# Engineering an antibody Fv against a phage tail assembly chaperone

The target was a phage tail assembly chaperone from Enterobacterales.

Target sequence: MAKFTLNPNPIFKADVKIRVAGKSEPEVVTFTFKHLPMSKLDELKNEPVNKFFTQIIADWAIEEPYNEDNLKLLFDNYPSAAVAITTTYYNELLGNREKN

Starting Fv, numbered sequentially along each chain: VH: EVQLLESGGGLVQPGGSLRLSCAASGFTSIITLLSWVRQAPGKGLEWVSTIDWLIGYSYDAESVKGRFTISRDNSKNTLYLQMNSLRAEDTAVYYCAKGKIIDDDDDDDDVDLPWGQGTLVTVSS VL: QSALTQPRSVSGSPGQSVTISCTGTRSNIGGTYSVSWYQQHPGKAPKVIIYDVSKRPSGVPDRFSGSKSGNTASLTISGLQAEDEADYYCSASDNMVTLFGGGTKVTVL

Structure prediction before any mutation:
């Protein structure tokens, strides 16, 4: 199987750790993310914050459907979820992928 | 080294407004958090607001929510705190401080967690 | 009331050890929150001396150490020196939200 191409898979999954009050460990929630080029991500930094998240997220493994209203509810109920999602996303893009 | 310098404090009447600035320099990573923390005279530290430096997502303490707005301008390396509807209990020294995003990658290159020197805000009639 | 509980004061003689407690709940210190400790001399800005429970920033002497057990974090100052006389604050943070203790005055006898 090919290990590397110039055209990456358009989506990837990663686990996001979200803190829940009263628990000693974070909950692990799988997100499906869009693989955006760094040039596009740089443009998104100047846009409203909600646009950044709707551009990088394709789906999630939460029982409620993924949509903009439920994303706002996630952030309202779990204030640190936004940082966790952003950090996970950038770590996947910048980071620690295995090389052959 | 990261350095932080606050400005914009002063004397203001109740109901007035002020805008604080925090000039930042020397960042090596754009994945970081900046905060405002205040200390009333003779009292302890109170967290006010935090912003994700990279994308500008922010969260405010309940005591200031709706009245204070944290923001940043990455092109000017500056953190702001817009304070509206000021009350006497907002009287404090306001510090900006750099945090570290908590994860399990612990290479310790970013051990620099500076606080600024603070700027005094006095709200009095 | 502060969200985290610290003793109002502790004291020790030069060369001794003192320990400052910082008690929260299962939702913060007992959970996933990162614990930090700050030293503040009179009229000065706070300085981070411990972050992420037990780590020291560069330039902080190794006689400062941090730990946690259950819902309580601890700062220990060994080999107490006159310049250690200051106010000490703990905090617990989940990145966006930060809780502070009420502060502890350390007196060197």
């Amino acid at each position: 199987m090919a290990k590397f191409t110039l055209n990456p898979n358009p989506i990837f999954k990663a686990d996001v750790k979200i803190r829940v009050a009263g628990k000693s460990e974070p909950e692990v929630v799988t997100f499906t993310f869009k693989h955006l080029p760094m040039s596009k991500l740089d443009e998104l930094k100047n846009e409203p914050v909600n646009k950044f998240f709707t551009q990088i997220i394709a789906d999630w493994a939460i029982e409620e459907p993924y949509n903009e209203d439920n994303l706002k509810l996630l952030f309202d109920n779990y204030p640190s979820a936004a940082v966790a999602i952003t950090t996970t996303y950038y770590n996947e893009l910048l980071g620690n992928r295995e090389k052959n | 080294e990261v350095q932080l310098l606050e400005s914009g404090g002063g004397l203001v009447q109740p109901g007035g407004s002020l805008r604080l600035s925090c000039a930042a320099s020397g960042f090596t990573s754009i994945i970081t958090l900046l905060s405002w923390v205040r200390q009333a005279p003779g009292k302890g530290l109170e967290w006010v607001s935090t912003i994700d430096w990279l994308i500008g997502y922010s969260y405010d303490a309940e005591s200031v929510k709706g009245r204070f707005t944290i923001s940043r301008d990455n092109s000017k390396n500056t953190l702001y705190l817009q304070m509206n509807s000021l009350r006497a209990e907002d009287t404090a020294v306001y510090y900006c401080a750099k945090g570290k995003i908590i994860d399990d990658d612990d290479d310790d290159d970013d051990v620099d967690l500076p606080w600024g020197q603070g700027t005094l805000v006095t709200v009095s009639s | 009331q502060s969200a985290l509980t610290q003793p109002r004061s502790v004291s020790g003689s030069p060369g001794q050890s003192v320990t400052i407690s910082c008690t929260g709940t299962r939702s913060n210190i007992g959970g996933t929150y990162s614990v930090s400790w700050y030293q503040q001399h009179p009229g000065k800005a706070p300085k981070v001396i411990i972050y992420d429970v037990s780590k020291r920033p560069s330039g902080v002497p190794d006689r400062f150490s941090g730990s946690k057990s259950g819902n309580t974090a601890s700062l220990t100052i060994s080999g107490l020196q006159a310049e250690d006389e200051a106010d000490y604050y703990c905090s617990a943070s989940d990145n966006m939200v930060t809780l502070f203790g009420g502060g502890t005055k350390v007196t060197v006898l």

All structures and binding effects described here were predicted by a model, not measured in experiments.

## Step 1. Light-chain T32->N

In this binder, light-chain T32->N was predicted to leave binding about the same. In CDR-L1, threonine had rested against target E25. Asparagine hydrogen-bonded to target R19, K23 and E25 and touched R19 and S24, but light-chain D94 lost its hydrogen bonds to target S80. These changes may have offset each other, and the starting design remained the baseline.

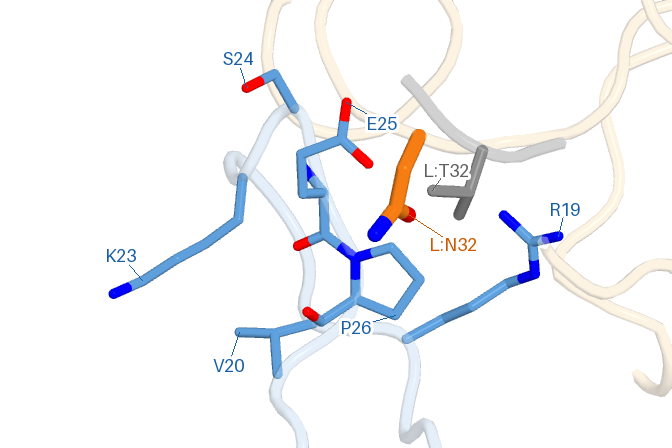
Light-chain T32->N beside target R19 and K23 to P26, with the old side chain gray, the new one orange and target residues blue. Here and below, any dashes link polar atoms that lie close in one sampled model; the discussion ignores those that don't recur across predictions.

## Step 2. Heavy-chain Y59->D / light-chain N28->W

Heavy-chain Y59->D / light-chain N28->W was computed to be highly unfavorable for binding and was discarded. Y59 in CDR-H2 had packed against target P79, while N28 in CDR-L1 had only grazed target R19. The variant could not be placed reliably on the target. Losing a ring against proline or adding a bulky tryptophan could each have been responsible.

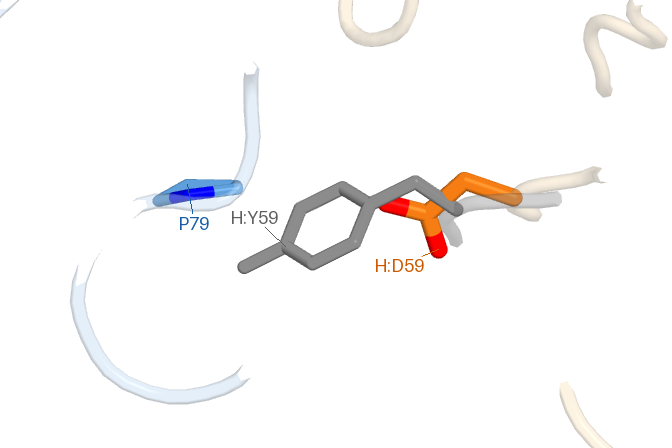
Heavy-chain Y59->D beside target P79.

## Step 3. Heavy-chain L54->D / light-chain D94->T

With heavy-chain L54->D / light-chain D94->T present, the binder's predicted hold loosened sharply, and the baseline stood. L54 in CDR-H2 had lain against target Y90. D94 in CDR-L3 had touched target R19 and hydrogen-bonded to target S80. No dependable complex emerged, perhaps because one swap put charge into a hydrophobic contact or because the other removed an acid near arginine.

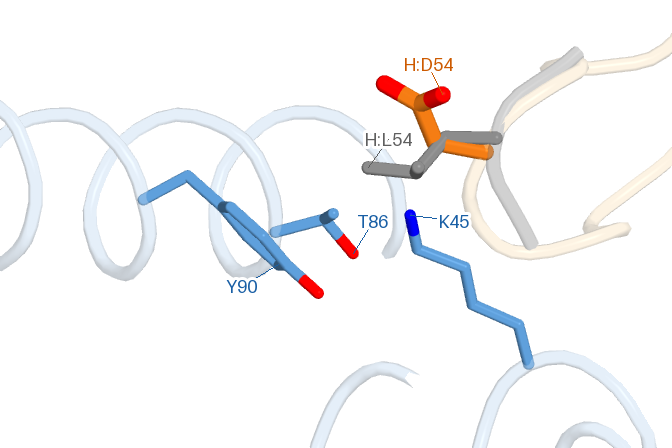
Heavy-chain L54->D, superimposed on the earlier design's pose, with target K45, T86 and Y90.

## Step 4. Heavy-chain I55->L

With heavy-chain I55->L included, the binder was expected to fall far short of the baseline, so isoleucine stayed. This CDR-H2 residue had nestled against target F52 and F53, whereas the leucine variant had no clear binding arrangement. The two side chains are equal in size but branch at different carbons, suggesting that this aromatic patch was sensitive to shape.

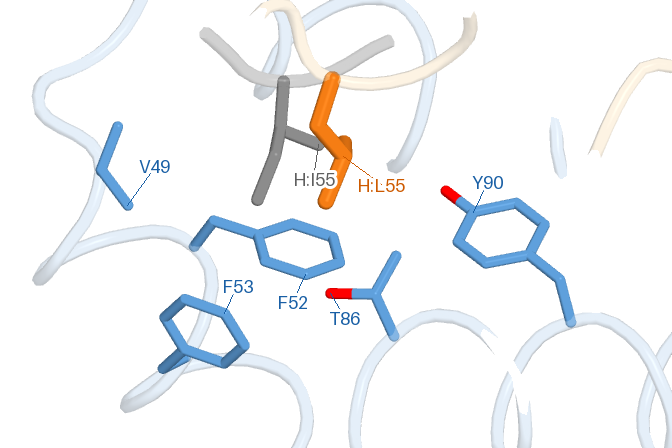
Heavy-chain I55->L among target V49, F52, F53, T86 and Y90.

## Step 5. Heavy-chain Y57->L

Where heavy-chain Y57->L was made, predicted affinity fell steeply, and the swap was dropped. The CDR-H2 tyrosine had covered target V49 and A82, but with leucine the binder's placement became uncertain. Leucine kept the hydrophobic character, yet it may have lacked the reach and flat face needed to span those small helical residues.

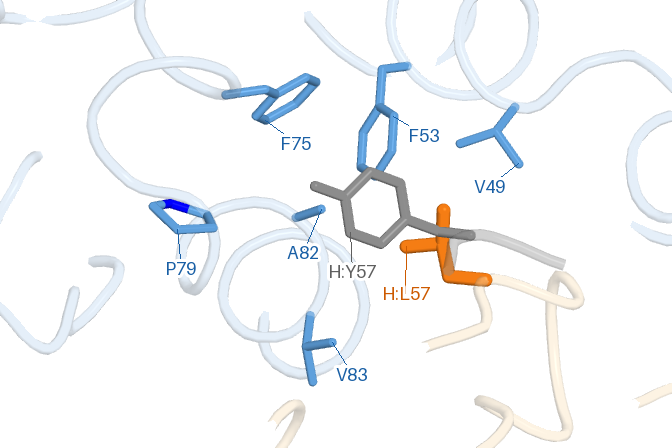
Heavy-chain Y57->L near target V49, F53, F75, P79 and A82.

## Step 6. Heavy-chain Y57->R

The model suggested that heavy-chain Y57->R left affinity far lower than before. Again, no trustworthy structure showed what replaced the contacts with target V49 and A82. Arginine has ample length but is flexible and charged. Together with the leucine result, this pointed to a preference for an aromatic ring, and tyrosine was retained.

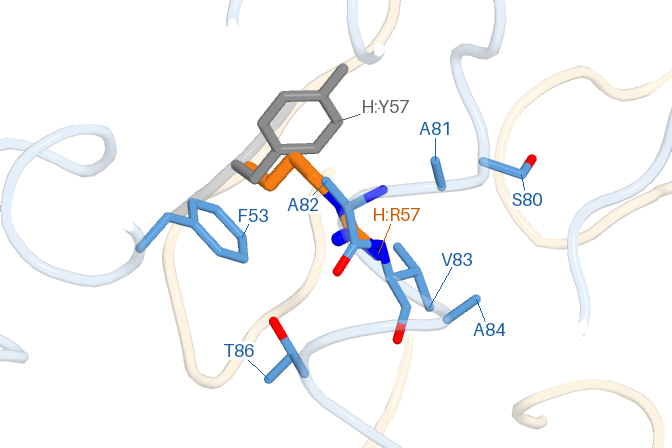
Heavy-chain Y57->R, superimposed on the earlier design's pose, with target F53, S80 to A84 and T86.

## Step 7. Heavy-chain I31->L / I55->M

In this binder, heavy-chain I31->L / I55->M greatly reduced predicted binding and was set aside. I31 in CDR-H1 had only brushed target Y90 and L94, while I55 had sat against target F52 and F53. The new contacts could not be modelled with confidence. Step 4 made position 55 the likelier cause, although neither swap was tested alone.

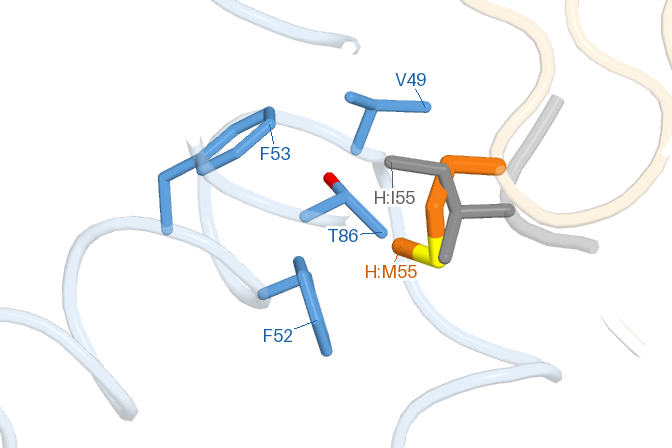
Heavy-chain I55->M beside target V49, F52, F53 and T86.

## Step 8. Light-chain M96->T / V97->T

Light-chain M96->T / V97->T was roughly neutral for predicted binding and was not kept. In CDR-L3, M96 had contacted target S80 and V83, whereas T96 met P79 and S80. Position 97 gave up its faint contact with target P79.

Elsewhere, heavy-chain I31 and Y57 gained packing against target Y90 and F53, respectively, and heavy-chain Y59 hydrogen-bonded to the target P79 backbone. Light-chain D94 lost its hydrogen bonds to target S80. The interface appeared to absorb these polar swaps by redistributing its contacts.

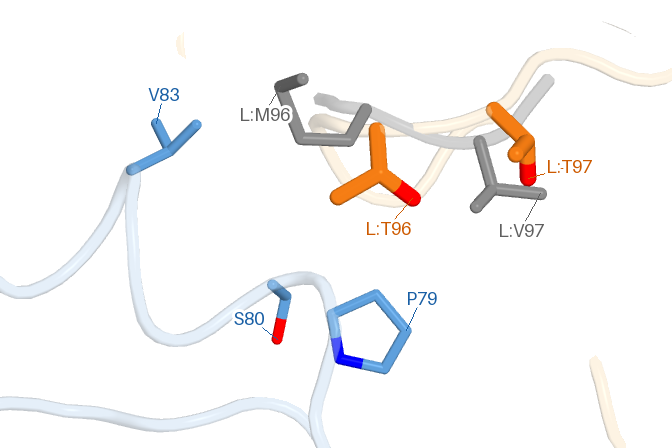
Light-chain M96->T / V97->T beside target P79, S80 and V83.

## Step 9. Heavy-chain I31->F

With heavy-chain I31->F present, the binder's modelled hold tightened, and this variant became the baseline. Isoleucine had scarcely reached target Y90 and L94, but phenylalanine packed against target T87, Y90, N91 and E98. The larger ring probably filled space along the helix, turning a marginal CDR-H1 position into a useful contact.

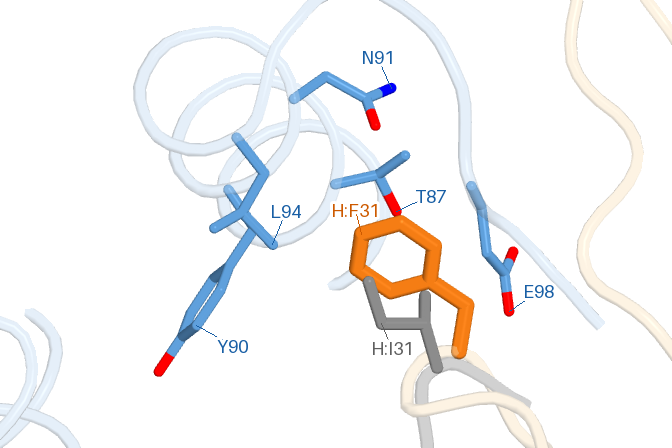
Heavy-chain I31->F with target T87, Y90, N91, L94 and E98.

## Step 10. Light-chain T32->P / N95->H

With light-chain T32->P / N95->H included, the binder was predicted to underperform the baseline, and neither swap was kept. In that baseline, T32 hydrogen-bonded to target R19 and touched R19 and E25. Proline, which cannot donate a hydrogen bond, merely rested against target R19 and V20.

In CDR-L3, histidine replaced the glancing contacts of N95 with a hydrogen bond to target R19. However, light-chain D94 lost its hydrogen bonds to target S80, and heavy-chain F31 left target E98. The losses apparently outweighed the gain.

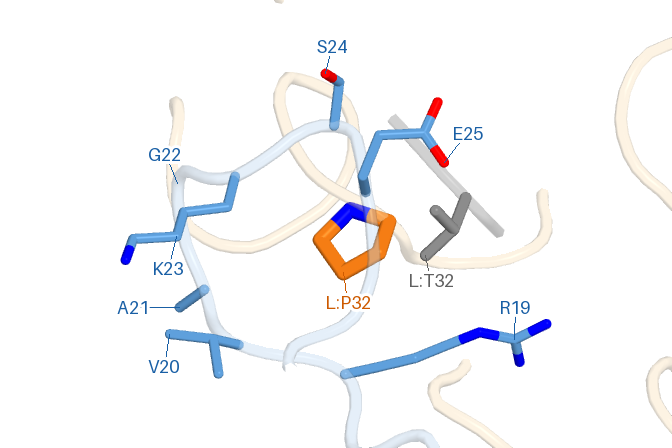
Light-chain T32->P beside target residues R19 to E25.

## Step 11. Heavy-chain F31->I / light-chain D94->T

Where heavy-chain F31->I / light-chain D94->T was made, computed affinity plunged, and the baseline stood. The pair removed the ring lying against target Y90 and the acid beside target R19 and S80, leaving no reliable complex. Because position 31 had reverted, this variant was simply the starting design plus D94->T. The starting design had a defined interface, which implicated the loss of aspartate here and possibly in step 3.

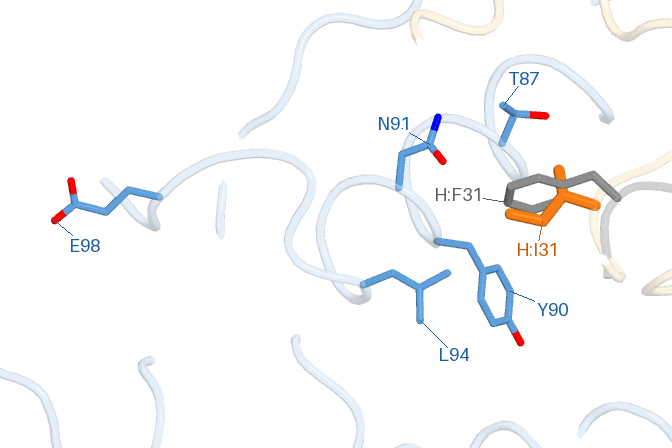
Heavy-chain F31->I with target T87, Y90, N91, L94 and E98.

## Step 12. Heavy-chain D52->L

The model suggested that heavy-chain D52->L left affinity higher than before, and it joined heavy-chain F31 in the baseline. The CDR-H2 aspartate had hardly met target V83 and T86, whereas leucine packed against both. A nonpolar side chain probably suited their methyl groups better than a charge that is costly to bury.

Heavy-chain Y57 and framework R72 also gained hydrogen bonds to the target backbone at P79 and K45, respectively. Heavy-chain F31 lost contact with target E98, and light-chain D94 exchanged its hydrogen bonds to target S80 for packing, so those interactions seemed dispensable.

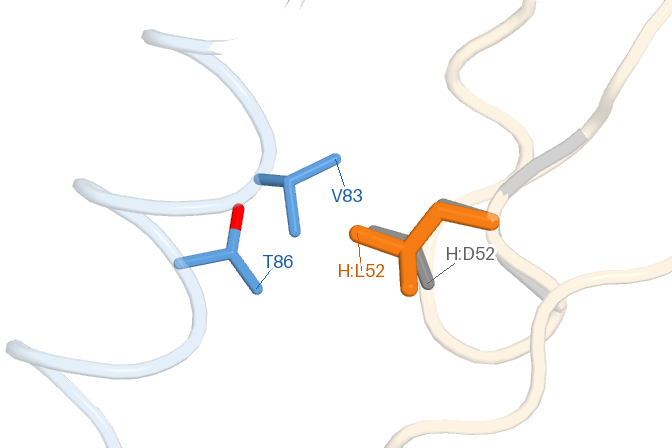
Heavy-chain D52->L beside target V83 and T86.

## Step 13. Heavy-chain Y57->R / Y59->E

In this binder, heavy-chain Y57->R / Y59->E severely reduced predicted binding and was rejected. The tyrosines had covered target V49, A82 and P79, with Y57 also bonding to the P79 backbone. The variant found no convincing placement. Charged residues probably suited this nonpolar surface poorly, although step 6 suggested that arginine alone could account for the result.

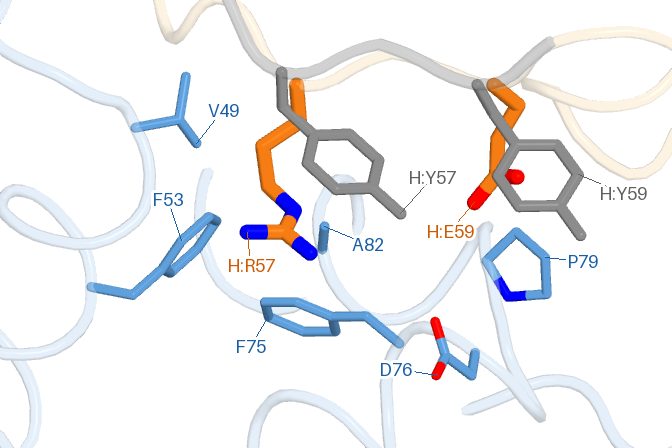
Heavy-chain Y57->R / Y59->E, superimposed on the earlier design's pose, with target V49, F53, F75, P79 and A82.

## Step 14. Heavy-chain D104->Y

Heavy-chain D104->Y was computed to be about neutral for binding and was not adopted. In CDR-H3, aspartate had skimmed target K17, and tyrosine only skimmed target N91. Light-chain R26 gained packing with target G22, while heavy-chain I30 lost it with target Y90. An extra ring apparently offered little at such a peripheral position.

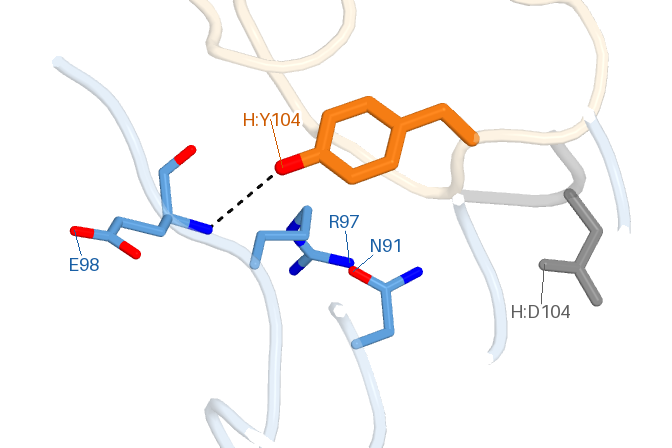
Heavy-chain D104->Y, with the old binder superimposed on the new pose, near target N91, R97 and E98.

## Step 15. Heavy-chain I55->T

With heavy-chain I55->T present, the binder's predicted hold loosened, so isoleucine remained. Threonine preserved contact with target F52 and T86 but lost F53, and heavy-chain Y57 lost its hydrogen bond to target P79. Threonine shares isoleucine's beta branch, which may explain why a defined complex survived here but not in the leucine or methionine variants. Its smaller, more polar side chain probably covered the aromatic patch less well.

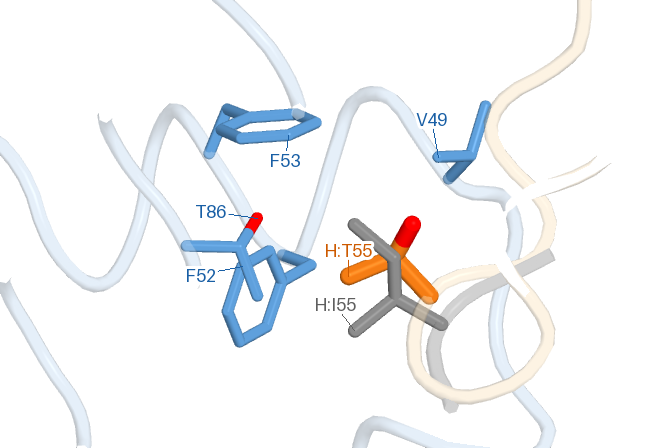
Heavy-chain I55->T beside target V49, F52, F53 and T86.

## Step 16. Light-chain T32->Y / N95->D

With light-chain T32->Y / N95->D included, the binder was expected to outbind the baseline, and both swaps were kept. T32 had hydrogen-bonded to target R19 and touched R19, S24 and E25. Tyrosine gave up those bonds but extended the packing to target P26 and hydrogen-bonded to the backbone of S24 and E25.

Light-chain N95 had only grazed target V83, whereas aspartate packed against it and formed a salt bridge with target R19. Light-chain D94 lost its packing against target S80. Broader loop coverage and charge pairing may both have helped, but their contributions were not separated.

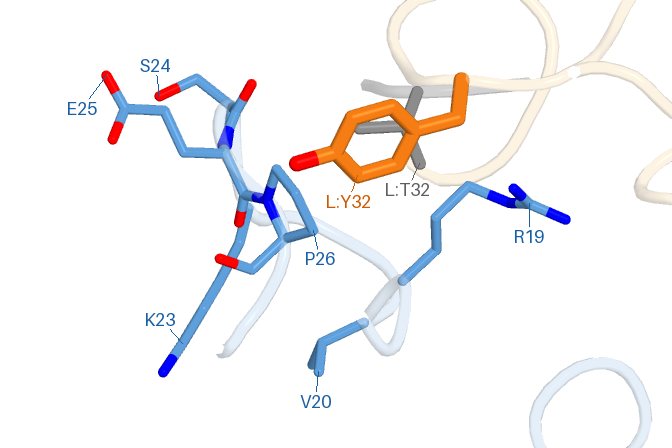
Light-chain T32->Y beside target R19, V20 and K23 to P26.

## The final design and the target's preferences

The best design combined heavy-chain I31->F / D52->L with light-chain T32->Y / N95->D and was predicted to bind far better than the starting Fv.

Final sequence: VH: EVQLLESGGGLVQPGGSLRLSCAASGFTSIFTLLSWVRQAPGKGLEWVSTILWLIGYSYDAESVKGRFTISRDNSKNTLYLQMNSLRAEDTAVYYCAKGKIIDDDDDDDDVDLPWGQGTLVTVSS VL: QSALTQPRSVSGSPGQSVTISCTGTRSNIGGYYSVSWYQQHPGKAPKVIIYDVSKRPSGVPDRFSGSKSGNTASLTISGLQAEDEADYYCSASDDMVTLFGGGTKVTVL

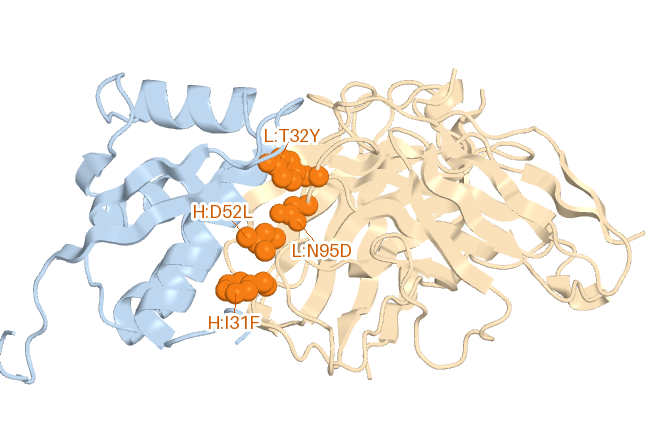
The final complex, with the target pale blue, the binder pale orange and side chains that differ from the start as orange spheres.

Against the target's helices, the predictions favored well-fitted hydrophobic residues on the heavy chain. These were an aromatic F31 against target T87, Y90 and N91, an aliphatic L52 against V83 and T86, a beta-branched I55 against F52 and F53, and the Y57 ring over V49, F75 and A82. Heavy-chain L54 and Y59 also seemed worth preserving, although they were changed only in pairs.

At the target's R19 to P26 loop, the predictions favored hydrogen bonding and complementary charge. Light-chain Y32 lay along the loop, while light-chain D94 and D95 and heavy-chain D103 formed salt bridges with target R19.

The predictions argued against reshaping heavy-chain I55, replacing the heavy-chain Y57 ring, putting charge on the hydrophobic face of CDR-H2, or exchanging light-chain D94 for threonine. Heavy-chain position 104 and light-chain positions 96 and 97 tolerated the swaps tried, without a predicted benefit.